The target was an HxlR-type helix-turn-helix protein from the Terrabacteria group.

Target sequence: MGTPEGNVSGQGCPILYALSIIGQKWKLPLLWYLHERPTTRFNELKRRVPGISNLMLTKSLRELEGAGLVLRDQRDTVPPHVEYSLTARGEALLPALNELYSWGVEQMRLGADEAGAPAADRPAR

Starting minibinder sequence: SFEFLKSLPPREKRRAARILRRYLRYAERRLRELDEEGDESDDAKDEISALSARIWRISDMLEALQ

Predicted starting complex, target first:
Amino acid sequence: MGTPEGNVSGQGCPILYALSIIGQKWKLPLLWYLHERPTTRFNELKRRVPGISNLMLTKSLRELEGAGLVLRDQRDTVPPHVEYSLTARGEALLPALNELYSWGVEQMRLGADEAGAPAADRPAR
Amino acid sequence: SFEFLKSLPPREKRRAARILRRYLRYAERRLRELDEEGDESDDAKDEISALSARIWRISDMLEALQ
Repeated sequence: MGTPEGNVSGQGCPILYALSIIGQKWKLPLLWYLHERPTTRFNELKRRVPGISNLMLTKSLRELEGAGLVLRDQRDTVPPHVEYSLTARGEALLPALNELYSWGVEQMRLGADEAGAPAADRPAR
Repeated sequence: SFEFLKSLPPREKRRAARILRRYLRYAERRLRELDEEGDESDDAKDEISALSARIWRISDMLEALQ
């Protein structure tokens, strides 16, 4: 039996806990684009994430704001002017997200090389 | 702040929530219609942004009523 100090009852795997917050397919791309463009309006986010519906974008942003990762700043104009940015807690995810991004880029490159993409522009060994 | 909503008696909370859920459904339906139409005009984009903000505000009010 584990000791009480070594047993994190009710939380389970930290990776699963992180996924409960950021595991929806739209959330990491949204956090990435908010890091890339630090004060962004709804329609700009919609354009940068092809395939997301306006309702799903609204829901995803609201969940990220509720998790403390996204800040929503609304000015009461007509129409309302709303901007989104990362909180300090959201920024703290960036080192891990940068690593995931770099891994993703390498996987895309390896996939292209395996599909017969020309190697003529690659540096010589 | 929605502190006044949080302090409402339960019967008044249920009544307010019923009204707000109807407004929420209308805004969500309109947003889906705009998605399906695919209108990329500035007017459509402005309406989309306003609907998203309205859905957000209604959702906050509903949470305060729970």

All structures and outcomes below were computed, and none was measured in an experiment.

## Design 1: D46F/E63D

In the starting binder's helix 3, D46 had no lasting target contact, while E63 formed a salt bridge with target R62. Here is what D46F/E63D did: it lowered predicted affinity. The variant could not be placed reliably on the target, so contacts could not explain the loss. The start remained the working design.

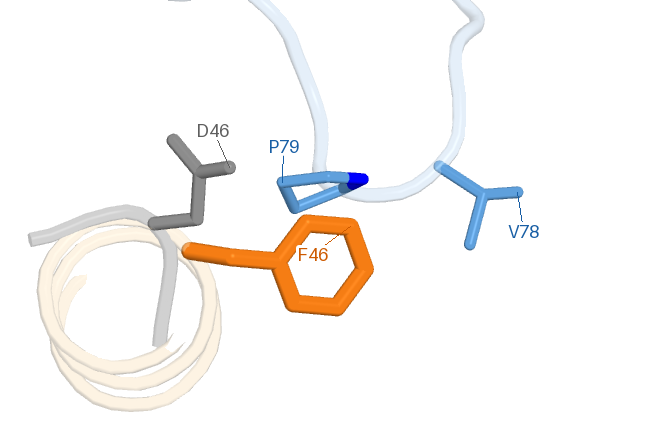
D46F is shown near target V78 and P79, with the old side chain gray, the new one orange and target residues blue. These views use one predicted model apiece and draw its polar contacts as dashes; the text counts only contacts that most of the models share.

## Design 2: A53S/I55Y

Also in helix 3, binder A53 had no regular partner, and I55 rested against target T58. A53S/I55Y seemed to enhance predicted affinity. Binder S53 hydrogen-bonded to target R72, Y55 spread across target L55, T58 and K59, and binder D35 gained a salt bridge to target K46. The added hydroxyl and the broad aromatic ring may each have helped, and both replacements were carried forward.

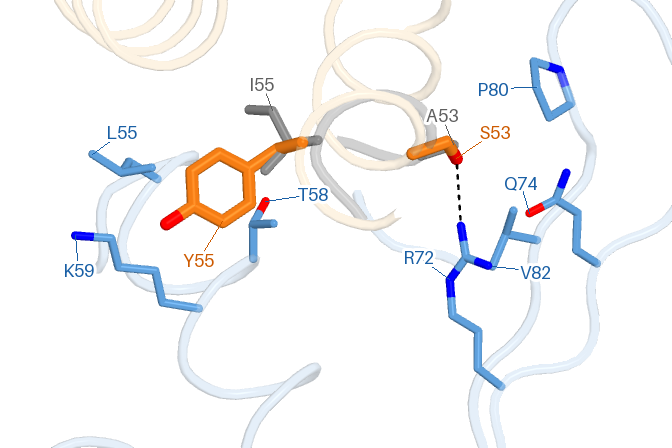
A53S and I55Y are shown with target L55, T58, K59 and R72.

## Design 3: D35R/E63R

Binder D35, in helix 2, touched target S53, hydrogen-bonded to target N54 and paired with target K46, while binder E63 paired with target R62. One would expect D35R/E63R to bind far more weakly than the working design. No dependable bound arrangement emerged. Reversing both charges probably turned attraction to the target's basic side chains into repulsion.

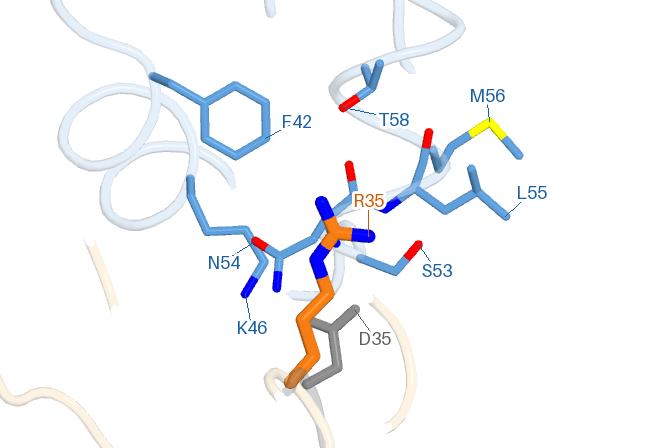
D35R is overlaid on the earlier design's pose, near target K46, S53 and N54.

## Design 4: E28D

Binder E28, in helix 2, lay against target L55. The thing to know about E28D was that it greatly weakened the modelled interaction. The binder's placement became uncertain. Aspartate kept the charge but offered less nonpolar surface to the leucine and generally suits helices less well, either of which might have mattered.

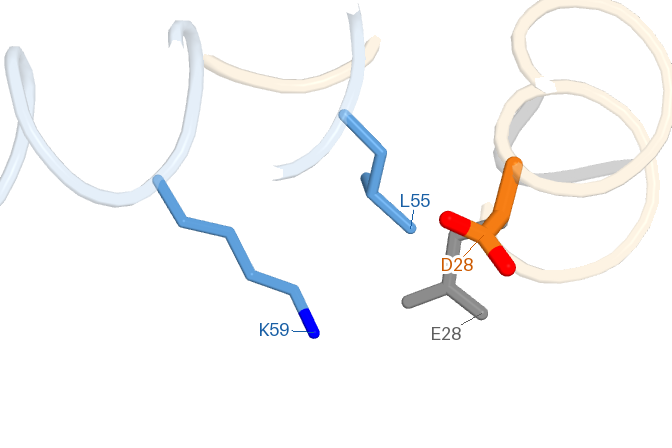
E28D is overlaid on the earlier design's pose, beside target L55 and K59.

## Design 5: S52I/Y55D

In helix 3, binder S52 touched target F42 and hydrogen-bonded to target T58, while Y55 covered target L55, T58 and K59. When S52I/Y55D was introduced, the predicted complex was weaker. I52 met only F42, and D55 merely grazed T58. Losing the hydrogen bond and the aromatic cover probably outweighed a new salt bridge from binder E28 to target K59.

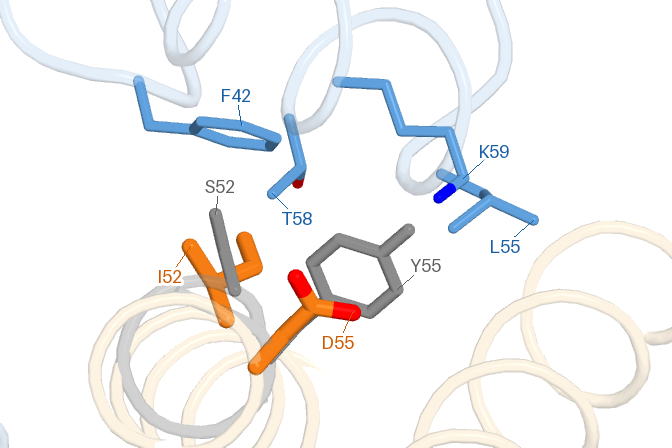
S52I and Y55D are shown with target F42, L55, T58 and K59.

## Design 6: W56F

Binder W56, in helix 3, sat among target L61, R62, E65, R72 and Y84. All told, the W56F variant was predicted to bind more strongly, and it became the working design.

F56 kept the same neighbours, but contacts shifted elsewhere. Binder L31 reached target T58, R32 met target L55, and D35 hydrogen-bonded to that leucine's backbone, while losses included the D35 salt bridge to target K46. The smaller ring may have let the binder settle more comfortably.

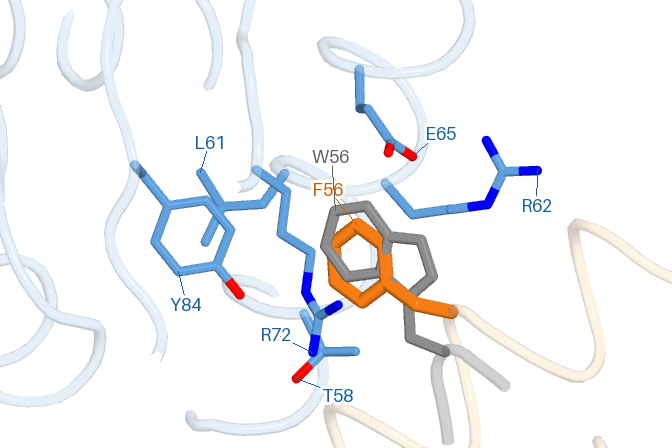
W56F is shown among target L61, R62, E65, R72 and Y84.

## Design 7: S59Y

Binder S59, in helix 3, lay against target R62 and shared a backbone hydrogen bond with it. What S59Y did to this binder was lower its predicted affinity sharply. Y59 still touched R62, but the hydrogen bond vanished and binder F56 lost contact with target Y84. The bulky ring probably crowded this spot and disturbed the neighbouring phenylalanine.

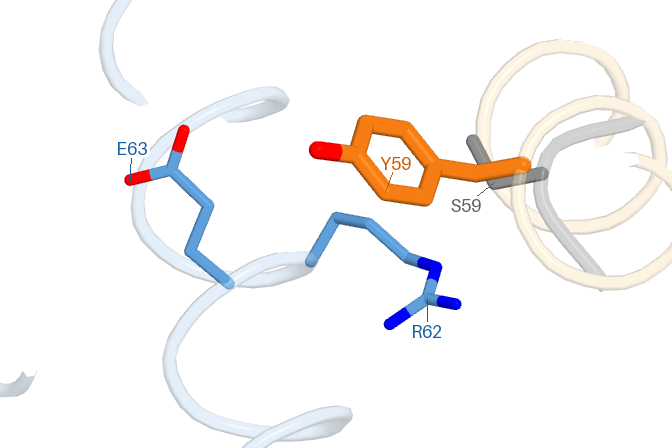
S59Y is shown with the target's R62 and E63.

## Design 8: L31A/D60K/E63G

Binder L31, in helix 2, touched target L55 and T58. Binder D60 and E63 both formed salt bridges with target R62, although D60 also lay near the acidic target E65. L31A/D60K/E63G seemed to diminish computed affinity greatly. No convincing complex was found. Lost nonpolar packing, a positive charge facing R62 and a helix-loosening glycine were all plausible causes that could not be separated.

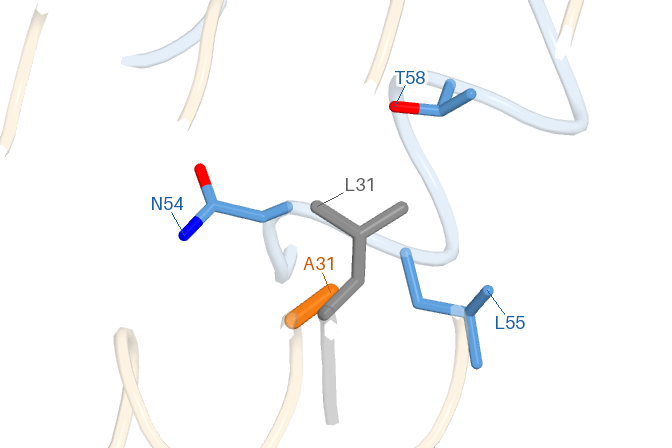
L31A is shown with target N54, L55 and T58.

## Design 9: E28V

By now, binder E28 both touched target L55 and formed a salt bridge with target K59. One would expect the E28V variant to bind about as tightly as the working design, which kept E28. V28 preserved the leucine contact without the salt bridge. Set beside E28D, this suggested that nonpolar contact mattered more here than negative charge.

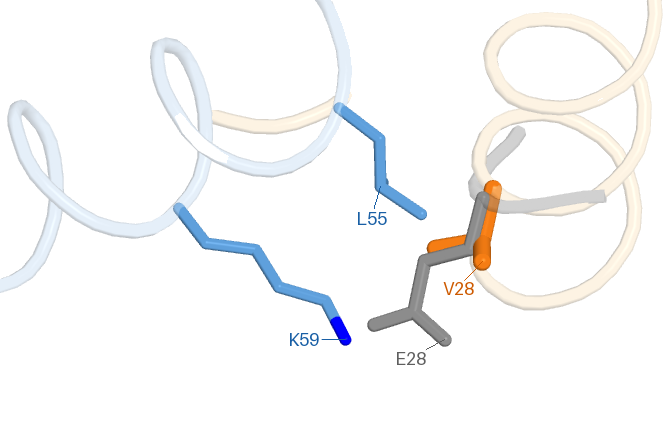
E28V is shown beside target L55 and K59.

## Design 10: D35T/S53H/S59E

Binder D35 hydrogen-bonded to target N54 and to the backbone at target N54 and L55. Binder S53 bonded to target R72, and S59 to target R62. The point about D35T/S53H/S59E was that it weakened the predicted interaction severely.

T35 kept the N54 bonds but lost the one to L55, H53 still bonded to R72, and E59 touched R62 without a hydrogen bond. Aspartate is well suited to capping exposed backbone amides at the start of a helix, so poorer capping of the target may have contributed, as may the larger side chains at 53 and 59.

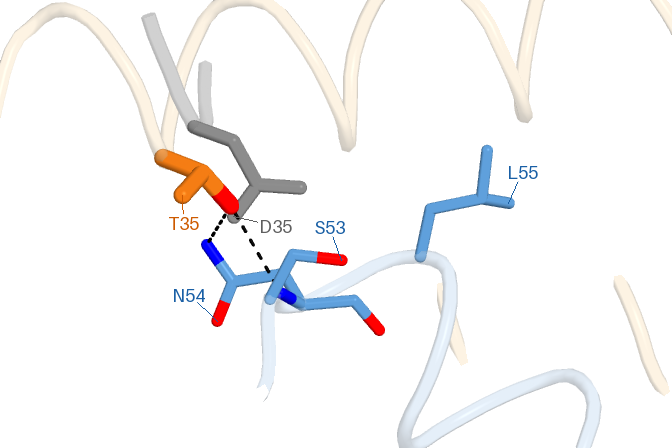
D35T is shown with target S53, N54 and L55.

## Design 11: S49N/S59T

Binder S49, in helix 3, had no persistent contact at this stage, while S59 leaned on target R62 and shared a backbone hydrogen bond with it. When S49N/S59T was introduced, the modelled complex was tighter, and both replacements were kept. N49 only brushed target F42 and N43, whereas T59 nestled against R62 and hydrogen-bonded to it. Threonine may have improved that fit with little added bulk, though it was never tested alone.

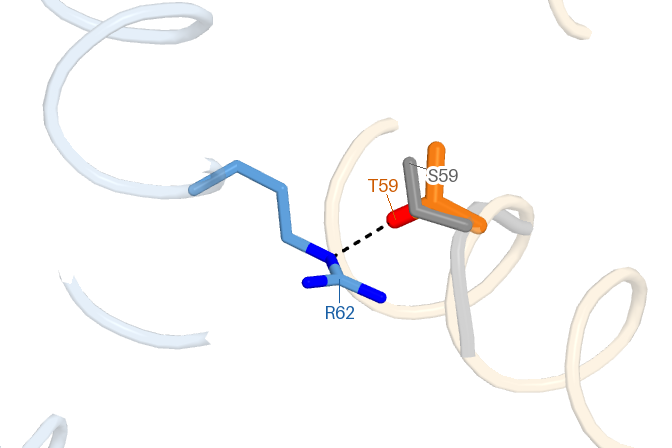
S59T is shown next to target R62.

## Design 12: F56S/T59E

Binder F56 occupied the patch formed by target L61, R62, E65, R72 and Y84, and T59 hydrogen-bonded to R62. All told, the F56S/T59E variant was expected to bind far more weakly. S56 only skimmed target T58, R62 and R72, while E59 made a backbone hydrogen bond with R62 but no salt bridge. Removing the ring probably left the patch uncovered, and the longer glutamate may have added to the cost.

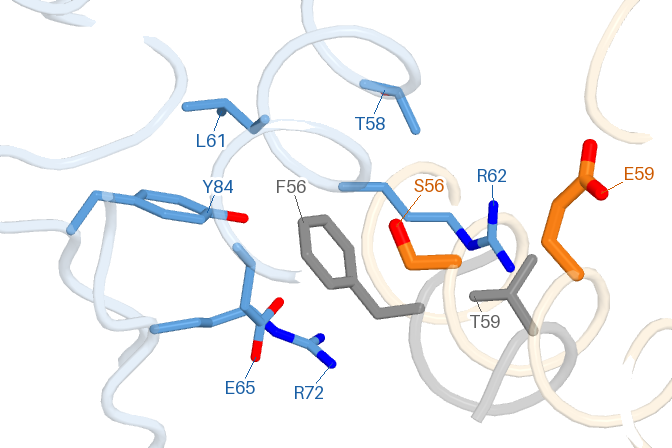
F56S and T59E are shown with target L61, R62, R72 and Y84.

## Design 13: N49M/F56S/T59E

The same pair of replacements was joined by one at binder N49, which had lightly touched target F42 and N43. The effect of N49M/F56S/T59E was a steep drop in predicted affinity from the working design. M49 lay against target F42, P80 and V82, but S56 again made only glancing contacts. New nonpolar packing at 49 apparently could not make up for the changes at 56 and 59.

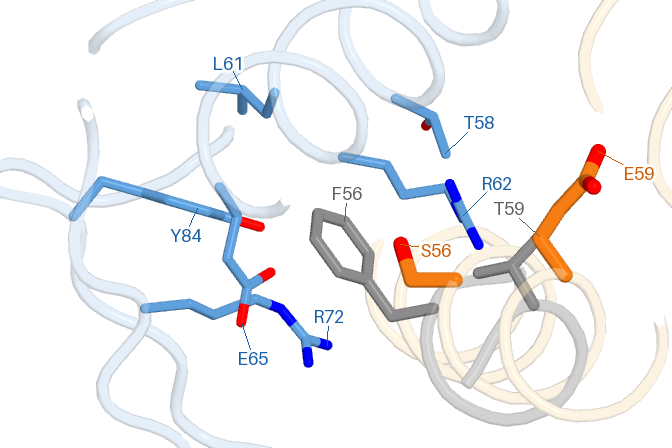
F56S and T59E are shown among target T58, R62, E65 and R72.

## Design 14: L31S/E63D

Binder L31 rested on target L55 and T58, and binder E63 paired with target R62. The thing to note about L31S/E63D was that it greatly weakened the computed interaction. S31 reached only L55, D63 kept the salt bridge, and binder F56 parted from target Y84. Losing the leucine's bulk was a likely cause, but the shorter acid also appeared in Design 1 and could have contributed.

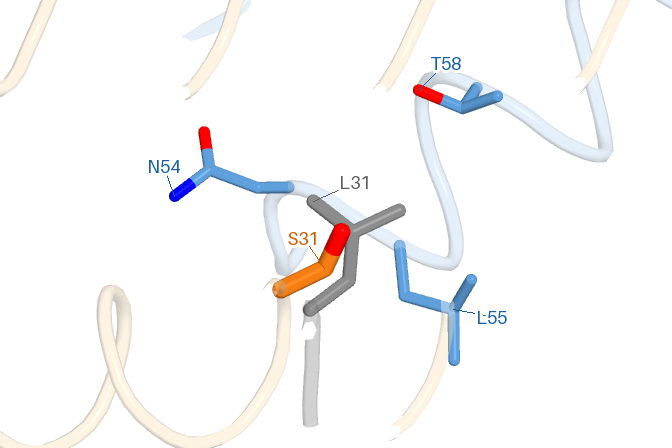
L31S is shown with target N54, L55 and T58.

## Design 15: S7A/E36R/K45Q

Binder S7 in helix 1 and E36 in helix 2 had no stable target contacts, while K45 in helix 3 sat near the similarly charged target R47. With S7A/E36R/K45Q in place, the predicted complex was tighter, and this became the working design. A7 and R36 found no regular partners, and Q45 just grazed target N43. Relief of repulsion or a steadier helix might have helped, but no single replacement could be credited.

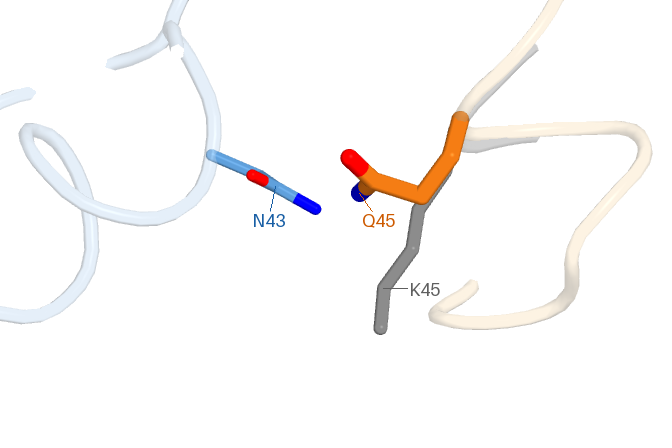
K45Q is shown near target N43.

## Design 16: S53Q

Binder S53 hydrogen-bonded to target R72. One would expect the S53Q variant to bind more weakly than the working design. Yet Q53 kept that bond, added another to target Y84 and touched target V82, so the contacts did not explain the result. Holding a longer, flexible side chain in place may have carried a cost.

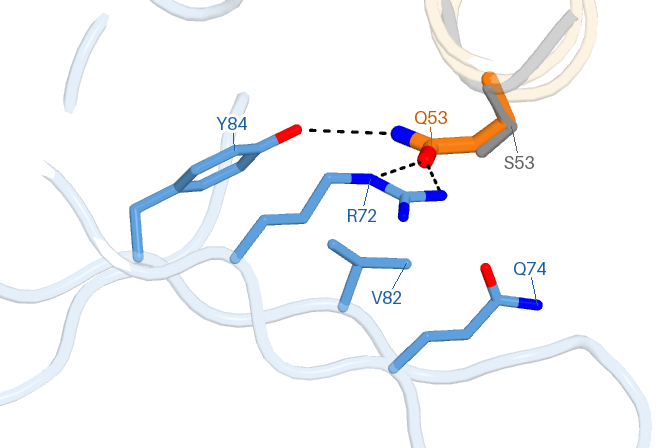
S53Q is shown with target R72, Q74, V82 and Y84.

## What the predictions favored

Design 15 was the best overall and was predicted to bind far better than the start. It carried S7A/E36R/K45Q/S49N/A53S/I55Y/W56F/S59T.

Final sequence: SFEFLKALPPREKRRAARILRRYLRYAERRLRELDREGDESDDAQDEINALSSRYFRITDMLEALQ

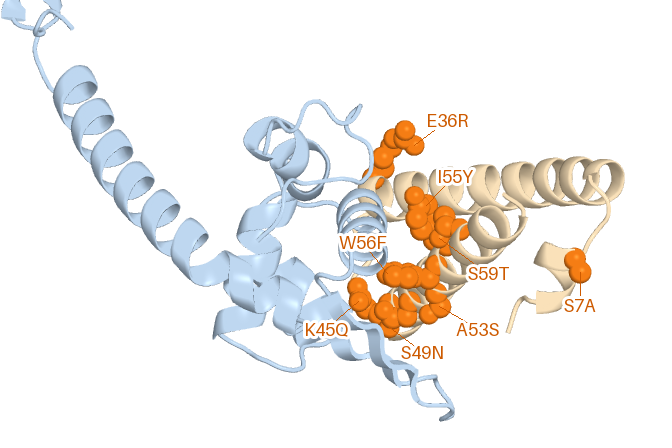
The final complex is shown with the target pale blue, the binder pale orange and side chains that differ from the start as orange spheres.

On binder helix 3, the predictions favored an aromatic ring at 56, phenylalanine over tryptophan, against the patch around target L61 and Y84. The better designs surrounded it with tyrosine at 55 and small hydroxyl side chains at 52, 53 and 59, bonded to target T58, R72 and R62 respectively. They also kept I48 against target F42, and binder D60 and E63 paired with target R62.

On helix 2, they favored glutamate or valine at 28 and leucine at 31 against target L55, with aspartate at 35 meeting the backbone of target N54 and L55.

The clearest things to avoid were aspartate at 28, tyrosine at 59 and, less severely, glutamine at 53. Combined replacements also argued, with less certainty, against positive charges at 35, 60 and 63, glutamate at 59, and small side chains at 31, 55 and 56.